The target is a cyclodeaminase/cyclohydrolase domain-containing protein from Eubacteriales, or possibly one domain of it, and the binder is a 63-residue minibinder. All structures and outcomes here are computed, and none has been measured in an experiment.

Target sequence: MGYISVLENILDSVDVTVGGGSASAFSGAMAAGLIGMVARLSLNKDYGLEDRKYIELADELDTLNVELIKGMQDDACAYMMITKAYKLPKSTDEEKAIRREAIESAGVGGALAPLNNANLCKRVYEIGKILEGKSNTNAASDLNIGINLAKVGVDGCVQNIEANLPLIKNESILEKFKNDINNIELKMEEI

Starting binder: MTLEEIRELFAEAAERYYKYKKKVEEAGKNASPVDKVLYAMALQIYNLRKIILEDYEEEEAEQ

Modelled complex:
């Protein structure tokens, strides 16, 4: 019920609380599963890495999968906090000030959730690239699909971070997010 | 951020949303998982930009 229900809600545009940030994290979770399968299919043969290394990478991918599934829910909750903040009363100057603070706080949370998910997707992608040319050749197409899904997950999470930046007025916080995005993008280019 | 800047961000989000919406609807049940993810992200960004824009426009109308 969990994964399929969340996926159905993402693909049914009626439920905006399970939106594109959750879909991007799910893309990374699917990638972790596929790349983990490829790592395990490489055991007991000579594809260029020790069996111990394939097991270590596959176990890490299992952890990343679990963390990305949690990341789907964290993103949905963060988005809901944004919508709640915008619904706060704004009739008095005091109400406007409280609302503005709530909107900025929710915007920060809305950027932090996909930032965490982007870093998880990045690690999945990195593991996929480690296995490139060093894994079961009969599963090469599955590896390529996994690498592409991880990349889509990174790109989607980064876009979600960027989409929340207009809610944030604190320049120090904005600069940190912009640096985090730049660092993720630079790392993706290096890998 | 100015109202004109947020209008521009909304227009970009709307264009991207309608592009992927069309692609997914034309593909129907054959839509790829990647395209569905891109559609979902575009919709979320569109909705967020709409909320931000409506708030900016309401604030300017009060002045």
């Amino acid at each position: 019920m969990g994964y399929i229900s969340v996926l159905e809600n993402i693909l049914d545009s009626v439920d905006v609380t399970v939106g594109g940030g959750s879909a991007s994290a799910f893309s990374g979770a699917m990638a972790a599963g596929l790349i983990g399968m490829v790592a395990r299919l490489s055991l007991n043969k000579d594809y260029g890495l020790e069996d111990r290394k394939y097991i270590e990478l596959a176990d890490e991918l299992d952890t990343l999968n679990v963390e990305l599934i949690k990341g789907m829910q964290d993103d949905a909750c963060a988005y809901m906090m944004i919508t709640k903040a915008y619904k706060l009363p704004k009739s008095t100057d005091e109400e406007k000030a409280i609302r503005r603070e709530a909107i900025e706080s929710a915007g920060v949370g809305g950027a932090l959730a996909p930032l965490n998910n982007a870093n998880l997707c990045k690690r999945v992608y990195e593991i996929g690239k480690i296995l490139e040319g060093k894994s079961n050749t009969n599963a090469a197409s599955d590896l390529n699909i996994g690498i592409n899904l991880a990349k889509v997950g990174v790109d989607g999470c980064v876009q979600n971070i960027e989409a929340n930046l207009p809610l944030i007025k604190n320049e120090s916080i904005l600069e940190k997010f912009k640096n985090d995005i730049n660092n993720i993008e630079l790392k993706m280019e290096e890998i | 951020m100015t109202l004109e800047e947020i209008r521009e961000l909304f227009a970009e989000a709307a264009e991207r949303y309608y592009k992927y919406k069309k692609k997914v609807e034309e593909a129907g049940k054959n839509a790829s998982p990647v395209d569905k993810v891109l559609y979902a992200m575009a919709l979320q960004i569109y909705n967020l930009r709409k909320i931000i824009l409506e708030d900016y426009e309401e604030e300017e109308a009060e002045q």

The binder lays its second helix along the target. Near one end of that helix, binder K36 and V37 rest on target L11 and A23. In the middle, binder A40, M41 and Q44 meet the target around G20, while I45, L48 and I52 follow the target helix running from Q159 to L167. At the far end, binder I51 and D55 lie against target Y86, and D55, E58 and E62 pair with positively charged target side chains. Outside this helix, binder M1 touches target P166 and binder R16 hydrogen-bonds to target Q159.

Each trial alters the incumbent, the best design so far, and is compared with it.

## Trial 1: K29P

Binder K29 sits in a loop and has no lasting contact with the target. Does K29P reduce the binder's affinity?

Prediction: No, it leaves it about as it is.

The proline makes no lasting contact either. Proline restricts the backbone, but this loop seems to accept it with little effect on the interface. The starting design remains the incumbent.

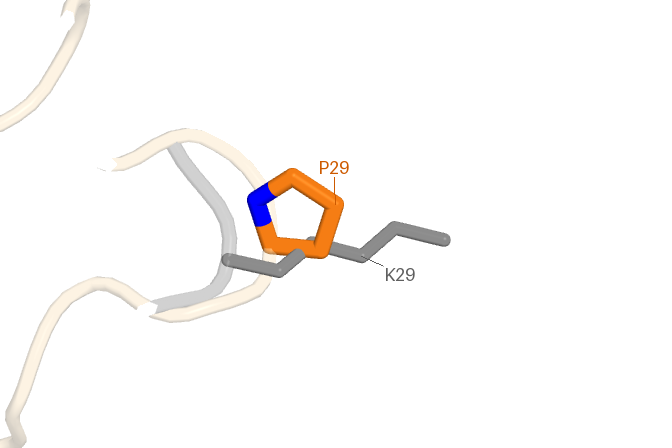
K29P, with no target residue near enough to draw; close-ups show the old side chain in gray, the new one in orange and target residues in blue. Here and below, any dashes link polar atoms that lie close in one sampled model; the description keeps to bonds found in a majority of the models.

## Trial 2: Q44M

Binder Q44, midway along the second helix, lies against target G19, G20 and Y79. It hydrogen-bonds to the backbone of G20 and G21, and to N160. If the binder carried Q44M, would its binding get stronger?

Prediction: No, it would weaken instead.

The variant cannot be placed on the target with confidence. Methionine is similar in size to glutamine but lacks its amide, so it probably leaves the exposed backbone of the target glycines without a hydrogen-bonding partner. The change is dropped.

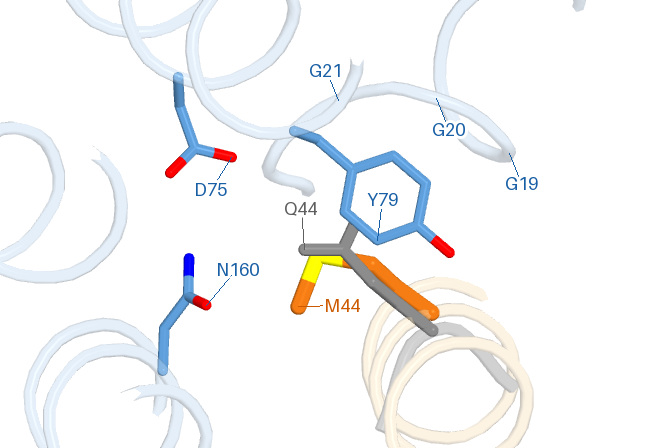
Q44M beside target G19, G20, G21, D75, Y79 and N160.

## Trial 3: Y39F and L48Y

Both positions are on the second helix. Binder Y39 has no regular target contact, while L48 nestles against target A163 and N164. Weaker or stronger: the binder with Y39F and L48Y?

Prediction: Much weaker.

No reliable binding arrangement emerges. A tyrosine ring may fit poorly in the space that suits leucine, but the lost hydroxyl at position 39 could also matter, and the two effects cannot be separated. Neither change is kept.

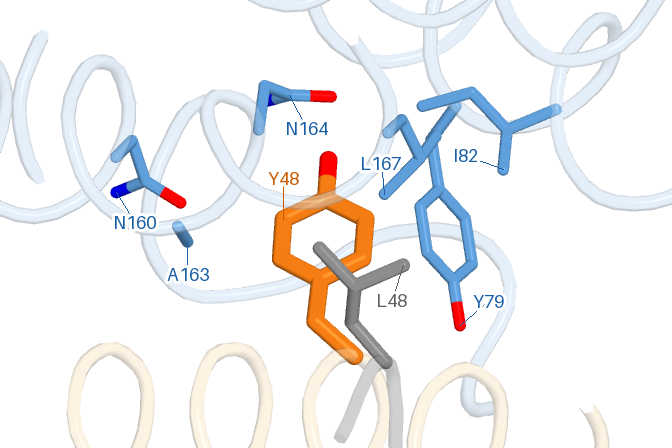
L48Y among target Y79, I82, N160, A163, N164 and L167.

## Trial 4: V37Q and L43V

On the same helix, binder V37 rests on target A23, and L43 makes no consistent contact. Might the variant with V37Q and L43V be expected to bind more poorly?

Prediction: Yes, poorer binding is expected.

Q37 still meets A23, and V43 picks up target V16, so the contacts alone do not explain the decline. A polar amide may suit the small, nonpolar A23 poorly, or valine, which is less comfortable in a helix than leucine, may unsettle the binder. The incumbent stands.

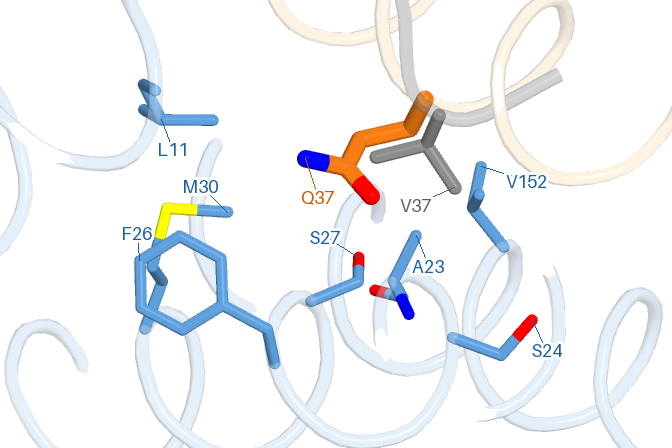
V37Q near target L11, A23, S24, S27, M30 and V152.

## Trial 5: I52Y

Binder I52, farther along the second helix, leans on target L167. In which direction does I52Y shift affinity?

Prediction: Downward; affinity likely drops.

The tyrosine trades L167 for target P166, touching it and hydrogen-bonding to its backbone. Binder R16 also loses its hydrogen bond to target Q159. The ring may be too bulky to settle beside L167, and its new hydrogen bond does not appear to compensate. Isoleucine stays.

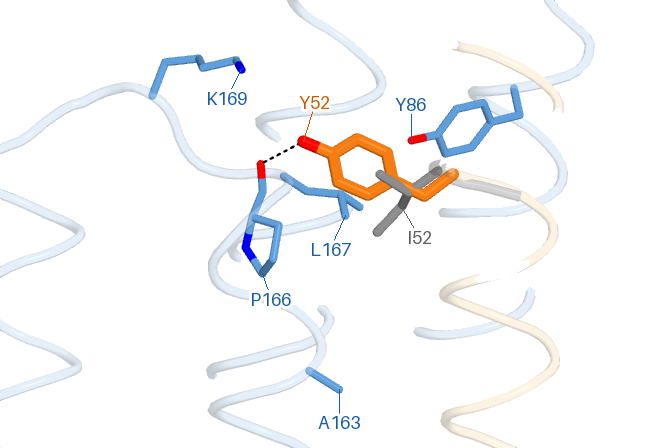
I52Y with target Y86, A163, P166, L167 and K169.

## Trial 6: P33I and L43E

Binder P33 lies near the start of the second helix, and neither it nor L43 is in steady contact with the target. What do P33I and L43E do to complex formation?

Prediction: Complex formation is favored.

I33 reaches target L11 and M30, both hydrophobic, while E43 stays clear of the target. Extending the nonpolar interface is a plausible reason for the gain, although replacing a leucine with a water-friendly glutamate could contribute too. Both changes enter the new incumbent.

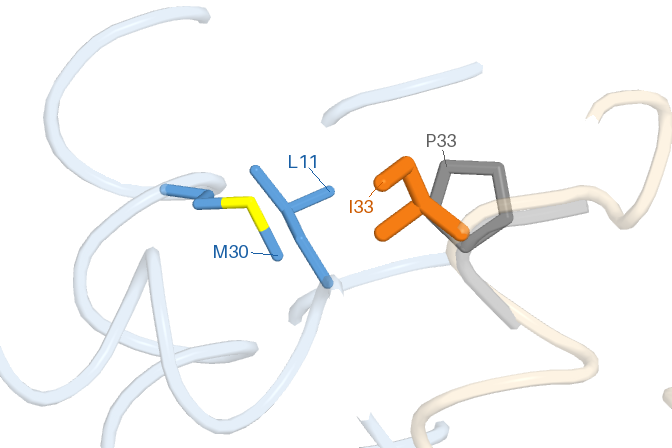
P33I next to target L11 and M30.

## Trial 7: D55I

Near the far end of the second helix, binder D55 lies against target Y86 and forms salt bridges with K90 and R99. Does D55I reduce affinity?

Prediction: No, it stays much the same.

The isoleucine gives up the salt bridges but keeps Y86 and adds target I103. Elsewhere, binder A40, M41 and Q44 lose interactions with target G20, while M41 gains target A23 and V152 and binder I6 meets target P166. Nonpolar packing seems to roughly offset the lost polar interactions. With no clear advantage, the change is not adopted.

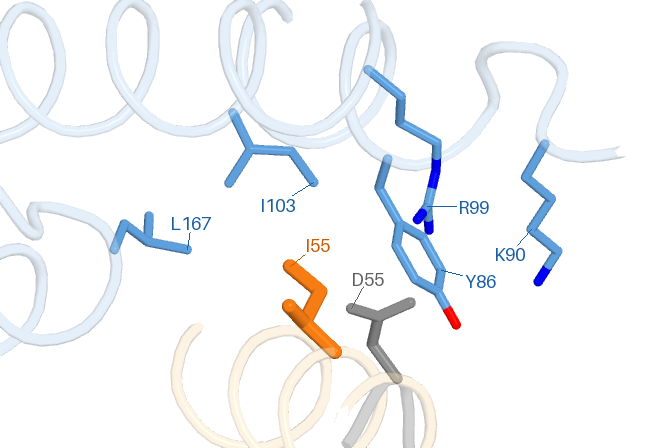
D55I amid target Y86, K90, R99, I103 and L167.

## Trial 8: I51L

Binder I51, a helical turn earlier, also sits against target Y86. If the binder carried I51L, would binding get stronger?

Prediction: No, it would stay about the same.

Leucine meets the same tyrosine. The two side chains are equal in size and both hydrophobic, and the aromatic ring appears indifferent to where they branch. The incumbent keeps I51.

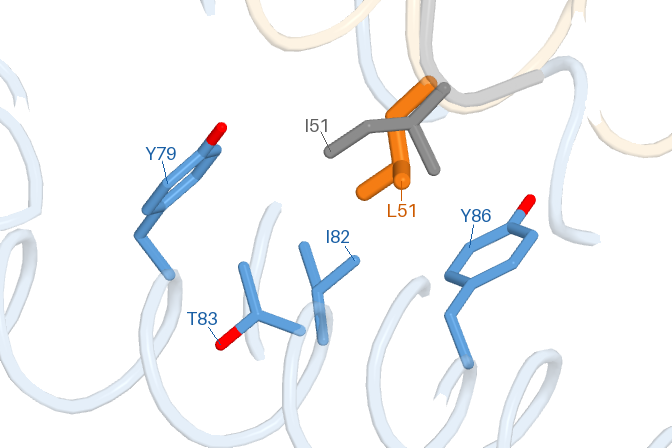
I51L alongside target Y79, I82, T83 and Y86.

## Trial 9: M41F

Binder M41, in the middle of the interface helix, fits against target G20 and G156. Weaker or stronger: the binder with M41F?

Prediction: Weaker.

Phenylalanine keeps G156 but loses G20, and binder A40 and Q44 lose their hydrogen bonds to the G20 backbone. Q44 also shifts from target Y79 toward G21 and D75, and binder L48 picks up target I82. Glycines let a helix approach closely, and a rigid ring probably fits that narrow space less well than flexible methionine. M41 is retained.

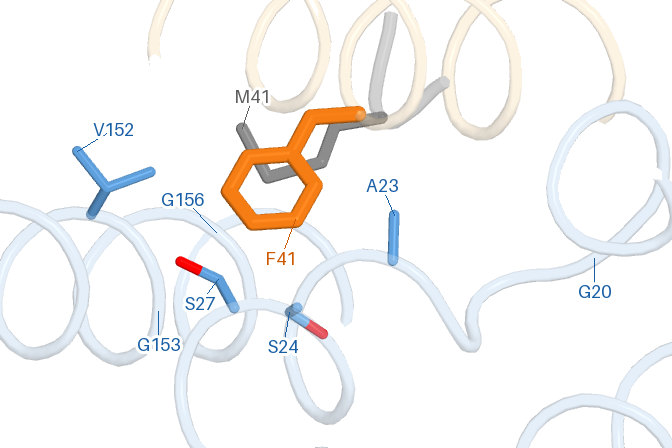
M41F facing target G20, A23, S24, S27, V152 and G156.

## Trial 10: I33A and Y39T

Binder I33 covers target L11 and M30, while Y39, on the same helix, has no persistent contact. Might the variant with I33A and Y39T bind more poorly?

Prediction: Yes, far poorer binding is expected.

The model finds no trustworthy placement. Alanine is probably too short to cover the hydrophobic patch. Yet the starting design docks without that contact, so Y39T may matter as well, perhaps by disturbing the binder's own fold. Both changes are discarded.

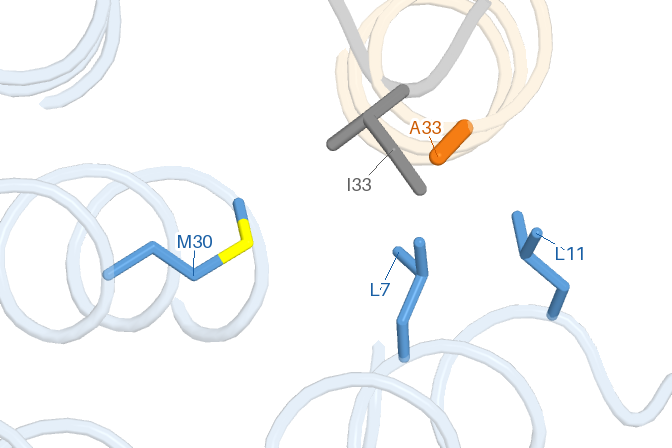
I33A opposite target L7, L11 and M30.

## Trial 11: I45L

Binder I45, next to Q44, presses against target Q159 and A163. Which way does I45L move affinity?

Prediction: Downward; affinity likely falls.

Leucine only grazes those residues, and the neighbors rearrange. Binder M41 loses target G20, Q44 trades target Y79 for a hydrogen bond to D75, and L48 moves from target N164 to Y79. Binder I33 adds target L7. Unlike position 51, this site seems to need isoleucine's branch close to the backbone, and I45 stays.

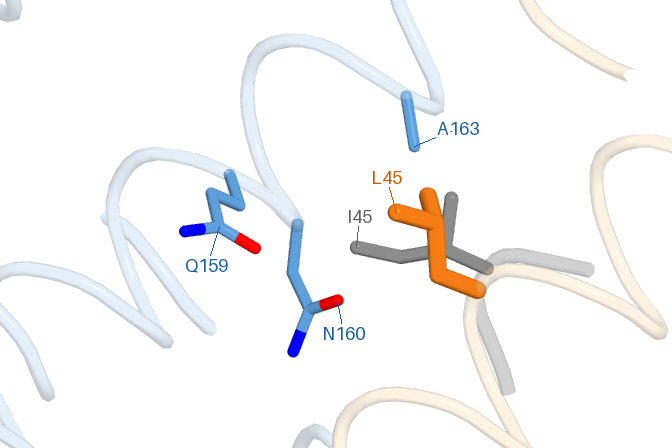
I45L against target Q159, N160 and A163.

## Trial 12: L9I

Binder L9, on the first helix, just brushes target P166. How does L9I affect complex formation?

Prediction: It leaves complex formation essentially unaffected.

Isoleucine makes the same faint contact. At the fringe of the interface, the shape of this hydrophobic side chain probably matters little. The incumbent is unchanged.

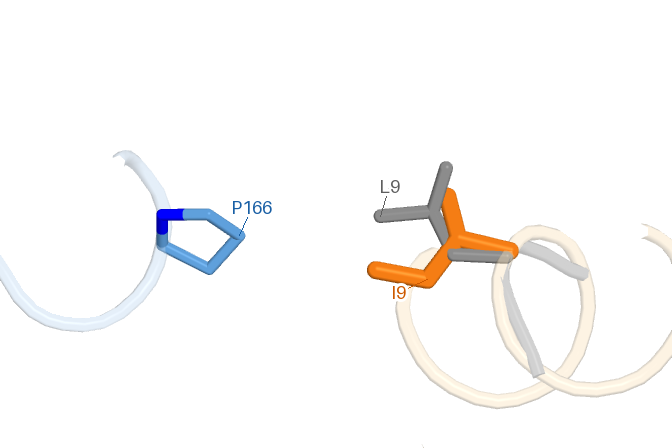
L9I near target P166.

## Trial 13: L38K

Binder L38 is on the second helix but does not reliably touch the target. Does L38K reduce affinity?

Prediction: No, it raises it.

The lysine only skims target V152. Elsewhere, binder R49 gains a hydrogen bond to the backbone of target A163, and binder R16 loses its bond to target Q159. These contacts offer no clear explanation, though a charged side chain may suit a partly exposed position better than leucine. K38 joins the incumbent.

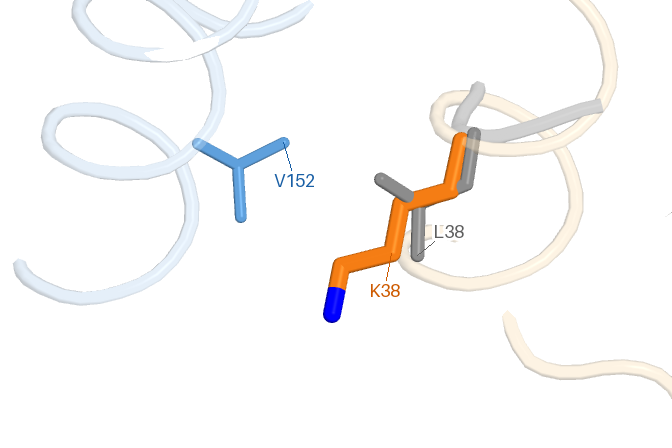
L38K beside target V152.

## Trial 14: L48A and E62Q

Binder L48 sits against target A163 and N164. E62, near the binder's C-terminus, now only lightly touches target K90. If the binder carried L48A and E62Q, would binding get stronger?

Prediction: No, it would weaken greatly.

A48 makes no lasting contact, and Q62 merely brushes target K96. Binder V37 loses a contact with target S27, and binder R49 loses its bond to target A163. A gap left by the missing leucine is the likelier cause, but the loss of charge at position 62 is not tested alone. Neither change is carried forward.

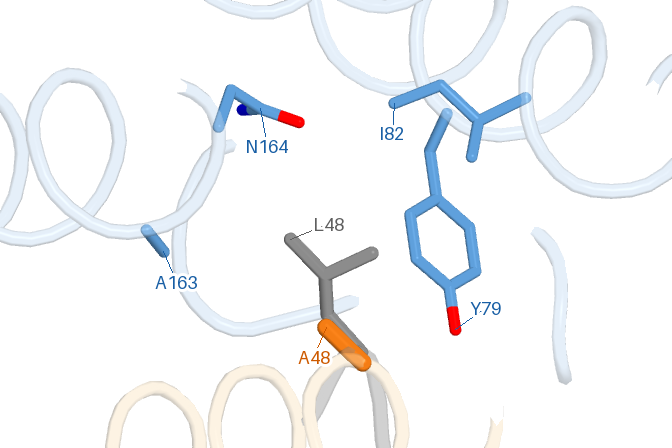
L48A with target Y79, I82, A163 and N164.

## Trial 15: V34I

Binder V34, early in the second helix, makes glancing contact with target L149 and V152. Weaker or stronger: the binder with V34I?

Prediction: Neither.

The longer side chain settles more fully on both residues, but binder M41 loses target G20 and binder R49 loses its bond to target A163. The local gain may be canceled by these losses farther along the helix. Valine remains.

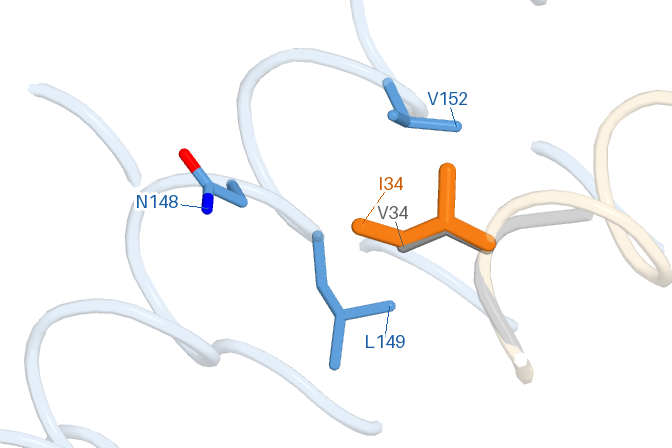
V34I next to target N148, L149 and V152.

## Trial 16: I52Q

Binder I52 still rests on target L167. Might the I52Q variant be expected to bind more poorly?

Prediction: No; it should bind better.

Glutamine keeps the L167 contact that tyrosine gave up. Binder M41 gains target N160, while binder V37, I45 and L48 lose target S27, Q159 and N164, respectively. The contacts do not readily explain the improvement. A slender side chain may be able to lie along L167 while offering a polar tip to water. This variant becomes the incumbent.

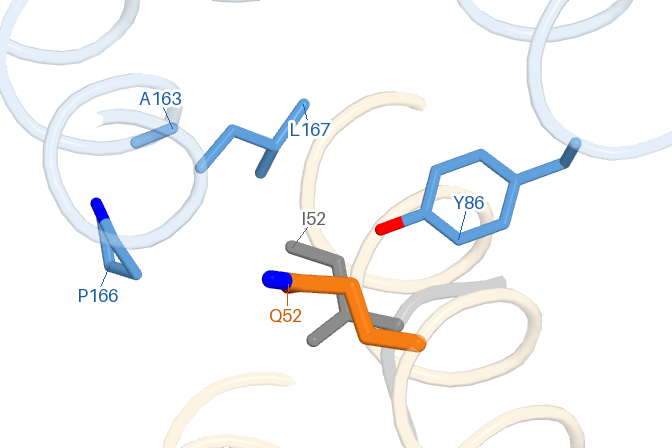
I52Q near target Y86, A163, P166 and L167.

## What the target wants

The best design carries P33I, L38K, L43E and I52Q. It is predicted to bind far better than the starting design, and its interface is modeled with confidence.

Final binder: MTLEEIRELFAEAAERYYKYKKKVEEAGKNASIVDKVKYAMAEQIYNLRKIQLEDYEEEEAEQ

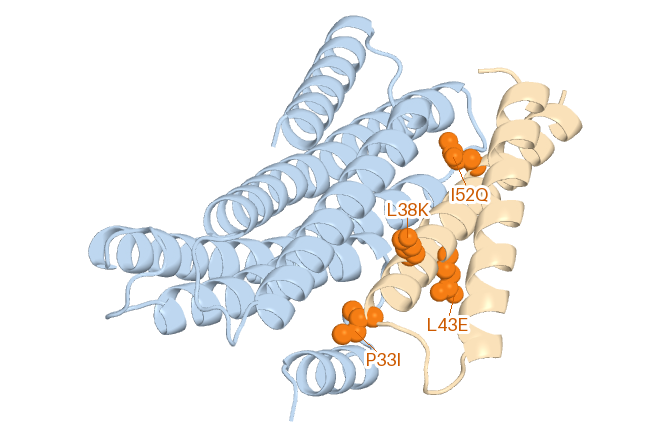
The whole final complex, with the target in pale blue, the binder in pale orange and the side chains that differ from the start as orange spheres.

The predictions favor a helix whose middle fits closely against the target's glycines. Binder Q44 supplies an amide for the backbone of target G20 and G21 and for N160, and flexible M41 lies over target G20 and G156. Binder I45 and L48 cover target A163. Methionine at 44, phenylalanine at 41 and leucine at 45 each lower predicted affinity. Both larger and smaller replacements for L48 fare very badly, though only in paired changes.

Toward the start of the helix, the predictions favor hydrophobic side chains. In the final model, binder I33 meets target E8 and M30, V34 meets V152, and V37 meets A23 and V152, with binder K36 forming a salt bridge to target D12 alongside. Charged residues suit binder positions 38 and 43, which have little direct contact, though E43 is never tested alone. Y39 is prudent to keep, since both variants that replace it do very poorly.

The far end is more tolerant. Target Y86 accepts isoleucine or leucine at binder position 51. Binder D55 and E58 complement target K90, and D55 also reaches R99, but isoleucine serves about as well at 55. At position 52, beside target L167, the predictions favor a slim, polar glutamine and disfavor a bulky tyrosine.